# Side-chain substitutions in a nanobody designed against a tail fiber assembly protein

The site on this Enterobacteriaceae tail fiber assembly protein poses a mixed chemical problem. Its strands and loops place aromatic and aliphatic side chains among charged residues, so a binder must cover nonpolar surface while leaving polar groups with partners or access to water. All structures and outcomes here come from computational prediction, and none is measured experimentally.

Target sequence: GCTFVAPPEDKPTFVTLWNGTEWIYLKDLRGQLAWNTGTREAITILEVGPVPDGYTLKMPGQFDEWNGSAWVKNEEAERAYLIAQADRQKTKLLSAASEQISLLSYAVSSGQA

Starting nanobody: EVQLVESGGGLVQPGGSLRLSCAASGRTDDLLGLAWFRQAPGQEREFVAGIDRVHDTTLYADSVRGRFTNSRDNSKNTLYLQMNSLRAEDTAVYYCAANDRIVVNGFQEPKHYDYWGQGTLVTVSS

Modelled complex:
């Protein structure tokens, strides 16, 4: 026959789980986001249980890298991103200015005496 | 993973007081059991006091009830043990322990805690 051990009392925000020998309480994490510590990709937790291996409930920043216990910003990556962004804006502005100068130069030489 | 670091141990006279601190770092947001254990020379590690966050209760070993107070400061991720009316038999290495689950009928057993500090020595002697 099977041994039955009744589940413990329900508690708000917690779930019970049979671990093979004992009932345990865990936080009910279903519906919350977790982030992969290697890829920073988010998942929605759908099943009762602990946070999946390789995931954290702490949301990473854009340039964060996981050090085993916390997200730590990669300052070099952030700096490189900001430099590249500034370079793209500079190039966009210079291209727009060059086009306006060409249009003005054409208008002057073709319409003016 | 969680790192726990105890502090506040030392030498104190019988009847004196000490306050132990346990600073928690790492993945601390789902910790549910937060406890102090102690181990005297030649003895097994024994439960002292603990906070069960599922039932919102604080539990104490009979030997310390009324003398020790367990509390938390959530803003600092710190667990405290205020020890008053200290006795020679309280001499031990005190350990902070934590876990992300509550084992029904097993809260006071060391085997149900995955995270442990290195310990802090409390010596009660005249």
């Amino acid at each position: 026959g099977c041994t039955f051990v009744a589940p413990p009392e329900d508690k708000p925000t917690f779930v019970t789980l049979w671990n093979g020998t004992e009932w345990i309480y865990l936080k009910d994490l279903r519906g919350q986001l977790a982030w992969n510590t290697g890829t920073r990709e988010a998942i929605t937790i759908l099943e009762v249980g602990p946070v999946p291996d390789g995931y954290t409930l702490k949301m990473p920043g854009q340039f964060d890298e996981w050090n085993g216990s916390a997200w730590v910003k990669n300052e070099e990556a952030e700096r490189a991103y900001l430099i590249a962004q500034a370079d793209r804006q500079k190039t966009k502005l210079l291209s727009a200015a060059s086009e306006q100068i060409s249009l003005l130069s054409y208008a002057v030489s073709s319409g003016q005496a | 993973e969680v790192q726990l670091v105890e502090s506040g141990g030392g030498l104190v006279q019988p009847g004196g007081s000490l306050r132990l601190s346990c600073a928690a770092s790492g993945r601390t947001d789902d910790l549910l059991g937060l406890a102090w254990f102690r181990q005297a020379p030649g003895q097994e590690r024994e439960f002292v006091a603990g906070i069960d966050r599922v039932h919102d209760t604080t539990l104490y070993a009979d030997s310390v009830r009324g003398r020790f107070t367990n509390s938390r400061d959530n803003s600092k991720n710190t667990l405290y043990l205020q020890m008053n009316s200290l006795r020679a038999e309280d001499t031990a290495v005190y350990y902070c322990a934590a876990n992300d689950r509550i084992v029904v009928n097993g809260f006071q057993e060391p085997k149900h805690y995955d995270y442990w500090g290195q310990g802090t020595l409390v010596t009660v002697s005249s």

Numbering runs sequentially along each chain rather than following an antibody scheme. Each variant is made from and compared with the parent, the best design up to that point. Headings name substitutions in the binder, whose binding loops are CDR1, CDR2 and CDR3.

## Aspartate 100 to lysine

This CDR3 variant is predicted to bind more tightly and becomes the parent. Aspartate only grazes target Tyr25 and Leu26, whereas the longer lysine rests against target Pro50. Binder Gly26, Arg27 and Asp30 gain contacts with target Ser69, Asp53 and Pro50, respectively, while binder Leu32 and Ile102 lose some packing. The benefit may therefore reflect a broader resettling of the loops.

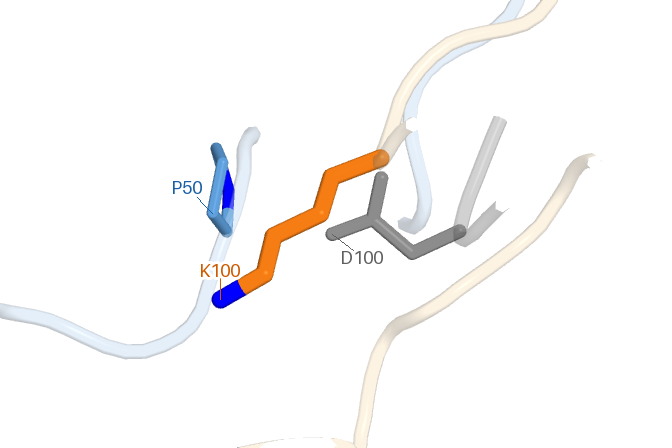
Aspartate 100 to lysine near target Pro50, with the old side chain gray, the new one orange and target residues blue. The close-ups each come from a single predicted structure, whose polar contacts are dashed; the text follows the consensus of the predictions, so the two can differ.

## Valine 54 to phenylalanine, histidine 55 to methionine, isoleucine 102 to tryptophan, valine 103 to arginine

The variant ranks far worse and has no reliable binding pose. In the parent, the CDR2 pair lies against target Lys11 and Tyr25, and the CDR3 pair follows the target strand from Glu22 to Tyr25. Larger side chains may crowd this region.

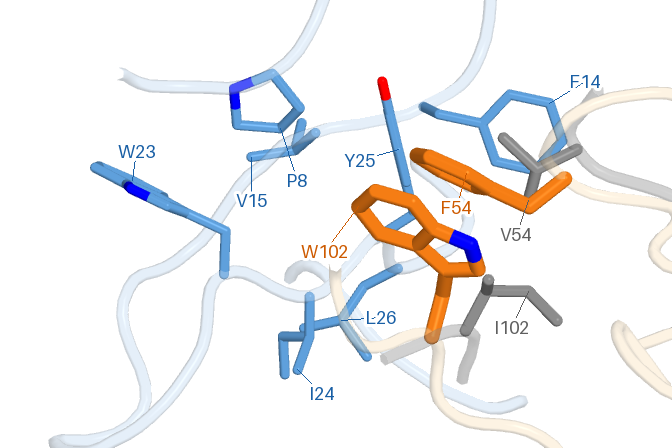
Valine 54 to phenylalanine and isoleucine 102 to tryptophan, laid onto the parent's pose near target Phe14 and Tyr25.

## Histidine 55 to glutamate

The modelled interaction is essentially unchanged, and the parent stays. Histidine lies against target Lys11 and Tyr25, while glutamate forms a salt bridge with Lys11. The charge pairing may merely offset the lost packing.

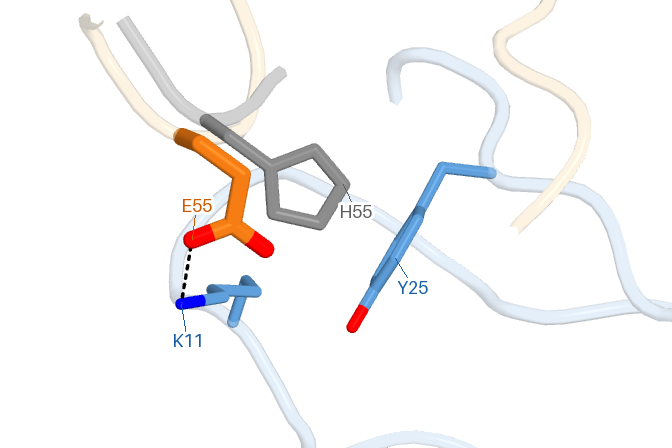
Histidine 55 to glutamate beside target Lys11 and Tyr25.

## Lysine 100 to glycine, valine 103 to alanine

This CDR3 variant comes out far behind in the prediction, with its placement uncertain. The substitutions trim away side chains that meet target Pro50, Glu22 and Ile24, and glycine may also loosen the loop.

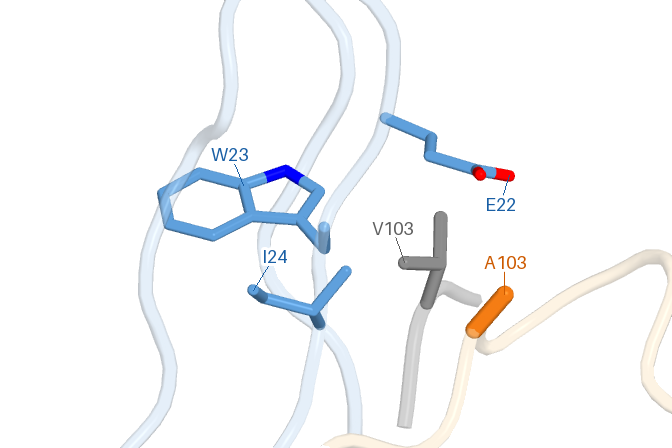
Valine 103 to alanine near target Glu22, Trp23 and Ile24.

## Valine 54 to proline, isoleucine 102 to arginine

Predicted binding is much weaker, and no dependable pose emerges. Proline may distort CDR2 where valine meets target Lys11, Phe14 and Tyr25. Arginine brings a charge to the position whose backbone hydrogen-bonds with that of target Tyr25.

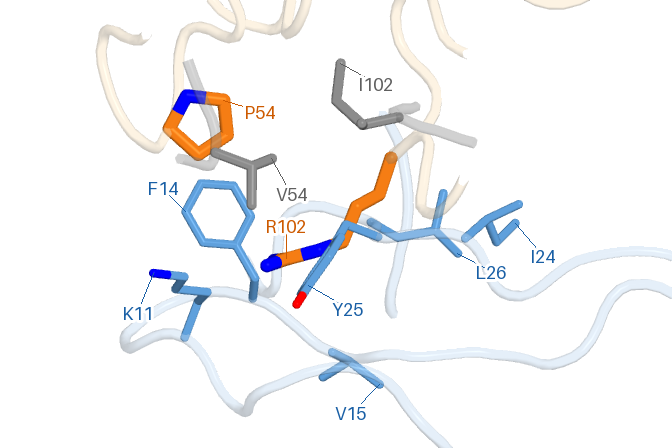
Valine 54 to proline and isoleucine 102 to arginine, laid onto the parent's pose near target Phe14 and Tyr25.

## Aspartate 29 to leucine, aspartate 30 to asparagine

This CDR1 variant ranks far worse and cannot be placed reliably. In the parent, Asp29 hydrogen-bonds to target Thr56 and the Leu57 backbone, and Asp30 to the target Val51 backbone. Leucine's side chain cannot form such bonds and asparagine lacks the charge, so a polar anchor may be lost.

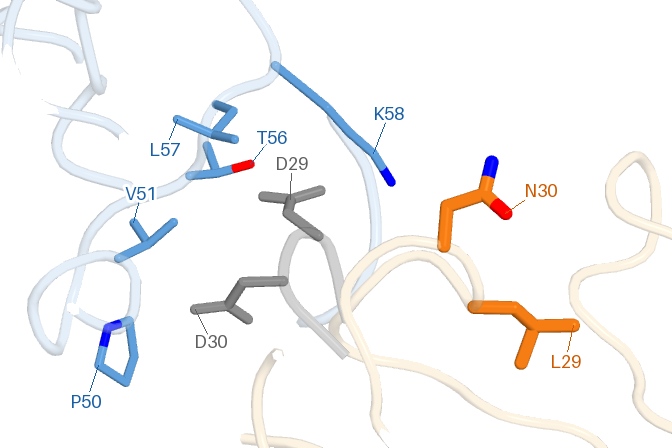
Aspartate 29 to leucine and aspartate 30 to asparagine, laid onto the parent's pose near target Val51, Thr56 and Leu57.

## Arginine 27 to asparagine

The variant ranks about level with the parent and is not adopted. This CDR1 position trades a salt bridge with target Asp53 for a hydrogen bond to the target Tyr55 backbone, suggesting that the bridge is replaceable.

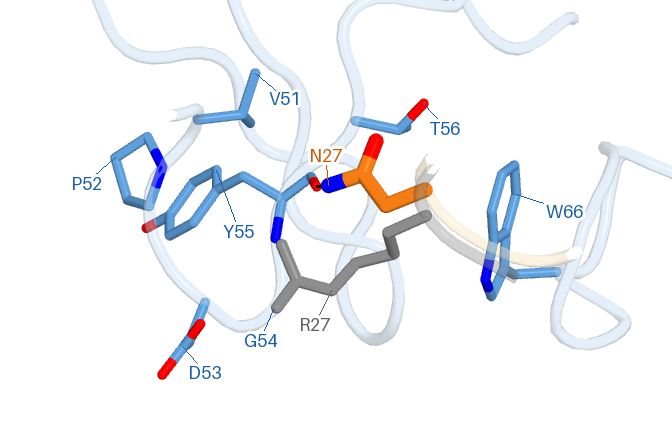
Arginine 27 to asparagine near target Asp53 and Tyr55.

## Arginine 27 to aspartate, aspartate 29 to phenylalanine, valine 103 to leucine, asparagine 105 to histidine

The variant is predicted to bind far worse, with no trustworthy pose. Binder Asp27 could repel target Asp53, Phe29 lacks aspartate's hydrogen-bond acceptors, and Leu103 changes the shape presented to target Ile24. Binder Asn105 has no persistent contact to lose.

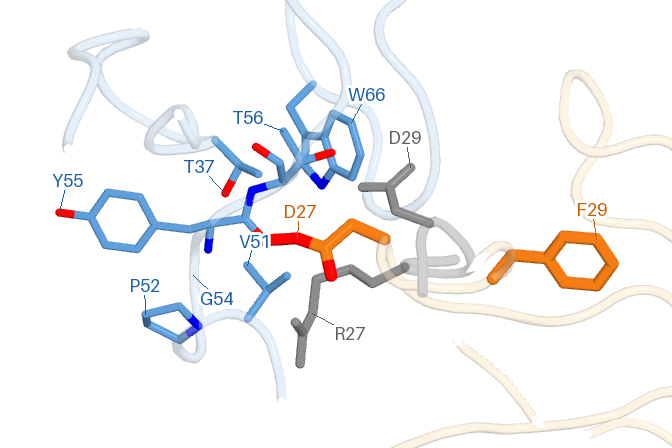
Arginine 27 to aspartate and aspartate 29 to phenylalanine near target Tyr55 and Thr56.

## Glycine 26 to serine, leucine 32 to phenylalanine, arginine 53 to valine, valine 54 to leucine

The modelled interaction gets much weaker and the pose becomes uncertain. In the parent, binder Leu32 and Val54 both meet target Phe14, which binder Arg53 just brushes, so enlarging both may crowd that ring. Serine could also disturb the backbone hydrogen bond from binder Gly26 to target Ser69.

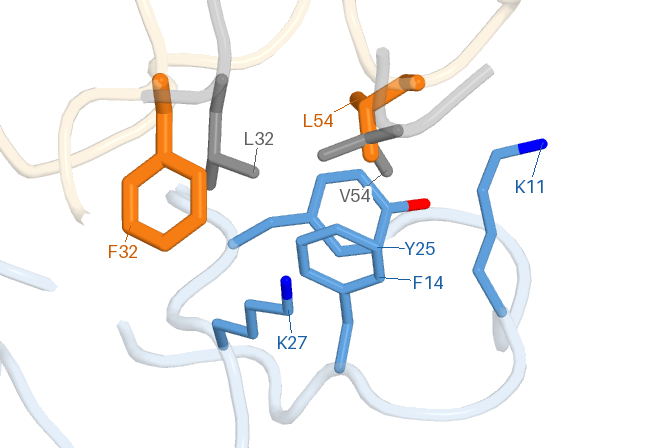
Leucine 32 to phenylalanine and valine 54 to leucine around target Phe14 and Tyr25.

## Lysine 100 to glycine, arginine 101 to tyrosine, isoleucine 102 to valine, glutamine 108 to aspartate

This CDR3 variant ranks worse. Binder Tyr101 covers target Ile24 and Leu26, Val102 keeps the backbone bond, and Asp108 has no lasting contact. However, Gly100 loses target Pro50, and the CDR1 contacts gained with Lys100 disappear. Because a pose survives with Gly100 here, Ala103 is the likelier cause of the earlier loss of pose.

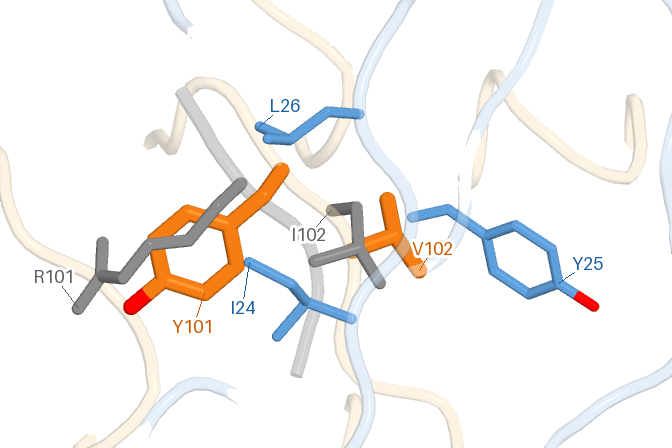
Arginine 101 to tyrosine and isoleucine 102 to valine beside target Ile24, Tyr25 and Leu26.

## Histidine 55 to glutamate, arginine 101 to tyrosine, glutamate 109 to aspartate, tyrosine 113 to tryptophan

The variant comes out ahead in the prediction and becomes the parent. Binder Glu55 pairs with target Lys11, and Tyr101 lies against target Ile24 and Leu26, where arginine made only glancing contact. Binder Leu32 regains target Leu26, while Lys100 leaves target Pro50. Neither Asp109 nor Trp113 in CDR3 steadily touches the target. Since Glu55 alone makes little difference, tyrosine's nonpolar packing is a plausible contributor, but no variant isolates it.

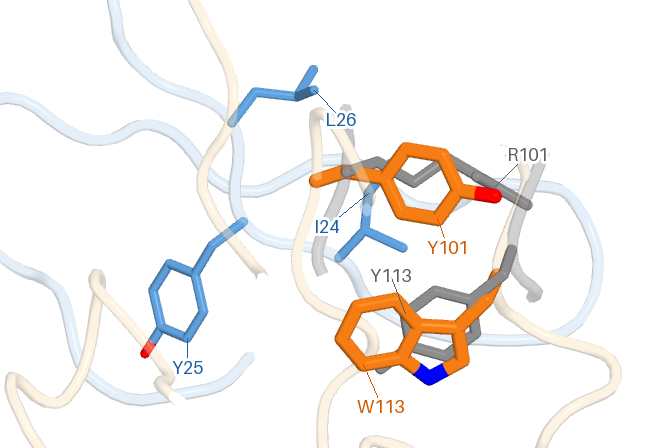
Arginine 101 to tyrosine and tyrosine 113 to tryptophan, shown with target Ile24, Tyr25 and Leu26.

## Isoleucine 102 to threonine

The variant is predicted to bind more weakly. The backbone hydrogen bond with target Tyr25 persists, so the contacts do not explain the decline. A smaller, more polar side chain may support CDR3 less well.

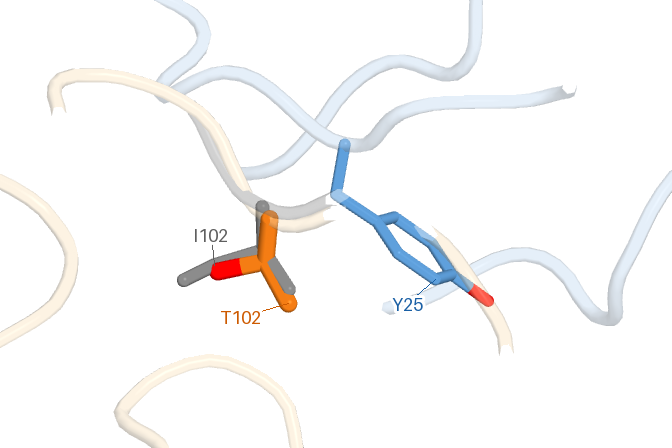
Isoleucine 102 to threonine beside target Tyr25.

## Aspartate 30 to methionine, tyrosine 101 to phenylalanine, isoleucine 102 to methionine, valine 103 to asparagine

This variant falls far behind in the prediction and lacks a credible pose. Methionine cannot reproduce the bond from binder Asp30 to the target Val51 backbone. In CDR3, Phe101 drops a hydroxyl, Met102 loses isoleucine's branching, and Asn103 puts an amide beside nonpolar target Ile24. Their effects cannot be separated.

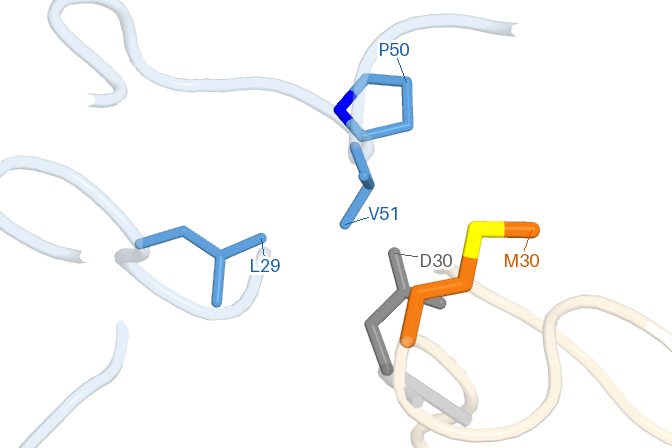
Aspartate 30 to methionine near target Leu29, Pro50 and Val51.

## Leucine 32 to histidine, isoleucine 102 to methionine

Predicted binding is far poorer, with no well-defined placement. Binder Leu32 in CDR1 sits against target Phe14 and Leu26, where a polar histidine probably fits badly. The flexible methionine may contribute as well.

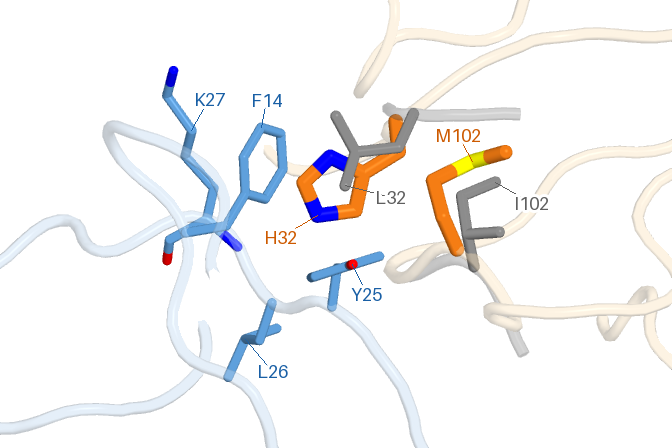
Leucine 32 to histidine and isoleucine 102 to methionine near target Phe14, Tyr25 and Leu26.

## Glycine 26 to arginine, arginine 27 to phenylalanine, aspartate 30 to tryptophan, isoleucine 102 to methionine

The variant ranks far worse, although it retains a pose. CDR1 loses its bonds to target Ser69, Asp53, Val51 and Leu57. In exchange, binder Arg26 and Phe27 only skim the surface, and Trp30 leans on target Val51. Binder Met102 keeps its backbone bond, so the stripped polar network is the likelier explanation.

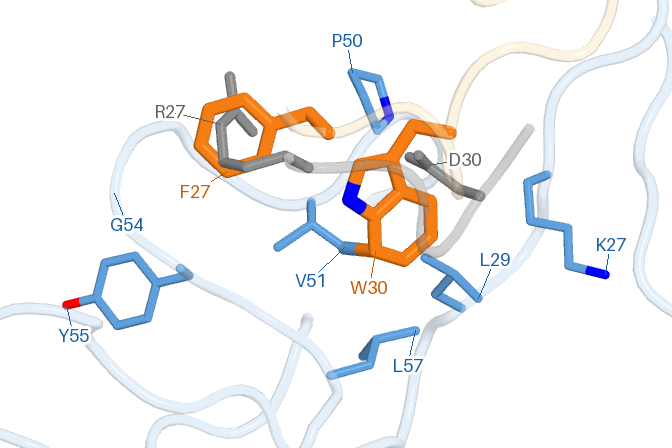
Arginine 27 to phenylalanine and aspartate 30 to tryptophan near target Val51, Gly54 and Tyr55.

## Arginine 27 to tyrosine, arginine 53 to glycine

The modelled interaction gets stronger, and both substitutions are carried forward. Binder Tyr27 gives up the salt bridge but nestles against target Thr37, Gly54, Tyr55 and Trp66, hydrogen-bonding to Thr37. Binder Asp29 adds a backbone bond to target Lys27, and His112 now rests on target Glu22. Binder Gly53, like the arginine it replaces, hardly reaches target Phe14. Tyrosine's ring and hydroxyl offer the clearest explanation, though glycine may also relax CDR2.

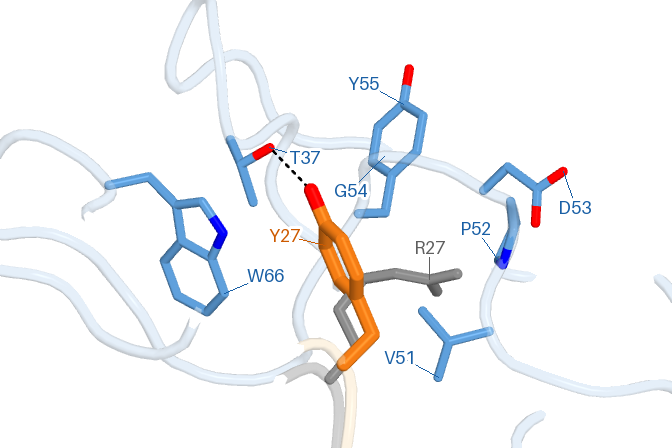
Arginine 27 to tyrosine among target Thr37, Gly54, Tyr55 and Trp66.

## Valine 54 to phenylalanine

This variant is predicted to bind worse, so the parent stays. Phenylalanine keeps target Lys11 and Phe14 but loses Tyr25. Binder Asp29, Val103 and His112 also shed contacts, suggesting that the larger ring nudges the nanobody out of position.

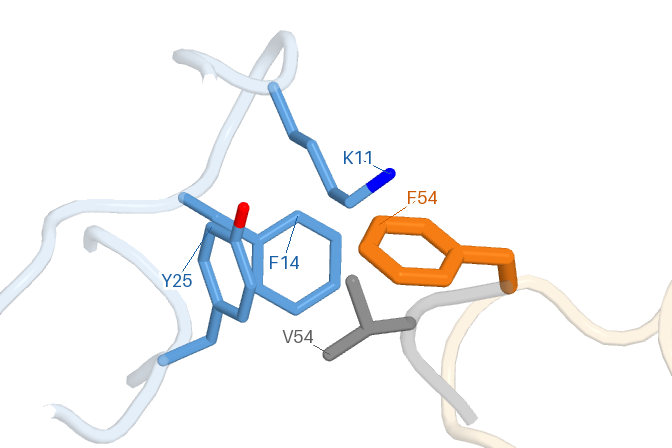
Valine 54 to phenylalanine beside target Lys11, Phe14 and Tyr25.

## The final design and the target's preferences

The best design carries Tyr27, Gly53, Glu55, Lys100, Tyr101, Asp109 and Trp113. It ranks far better than the starting nanobody, and its interface is predicted with moderate confidence.

Final nanobody: EVQLVESGGGLVQPGGSLRLSCAASGYTDDLLGLAWFRQAPGQEREFVAGIDGVEDTTLYADSVRGRFTNSRDNSKNTLYLQMNSLRAEDTAVYYCAANKYIVVNGFQDPKHWDYWGQGTLVTVSS

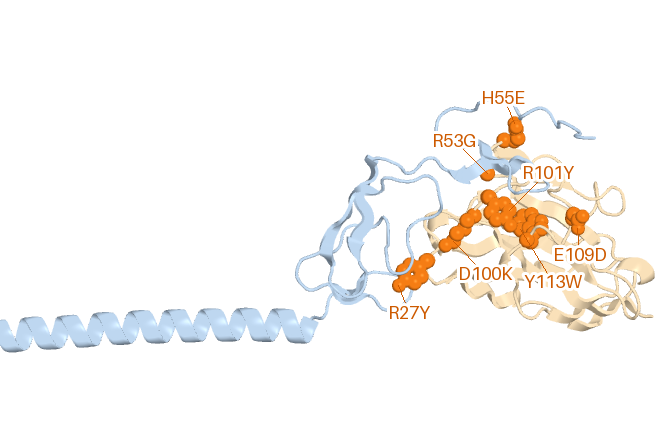
The final complex, with the target pale blue, the binder pale orange and side chains that differ from the start as orange spheres.

The predictions favor a CDR3 that follows the target strand, with binder Ile102 and Val104 making backbone hydrogen bonds to target Tyr25 and Trp23. The preferred side chains here are branched and nonpolar at 102 to 104, although Val104 is never varied, with tyrosine at 101 covering target Ile24 and Leu26. Around target Phe14, the predictions favor aliphatic Leu32 and compact Val54 in the binder. Binder position 55 accepts either histidine or glutamate beside target Lys11.

In CDR1, the favored arrangement keeps Gly26, Asp29 and Asp30 for hydrogen bonding to the target's loops, with Tyr27 supplying both a ring against target Trp66 and a hydrogen bond to Thr37.

The clearest things to avoid, each seen in a single substitution, are phenylalanine at binder position 54 and threonine at 102. Replacing binder Gly26, Asp29, Asp30, Leu32 or Val103 always accompanies a large predicted loss, but only in combination with other changes, so their individual importance remains an inference.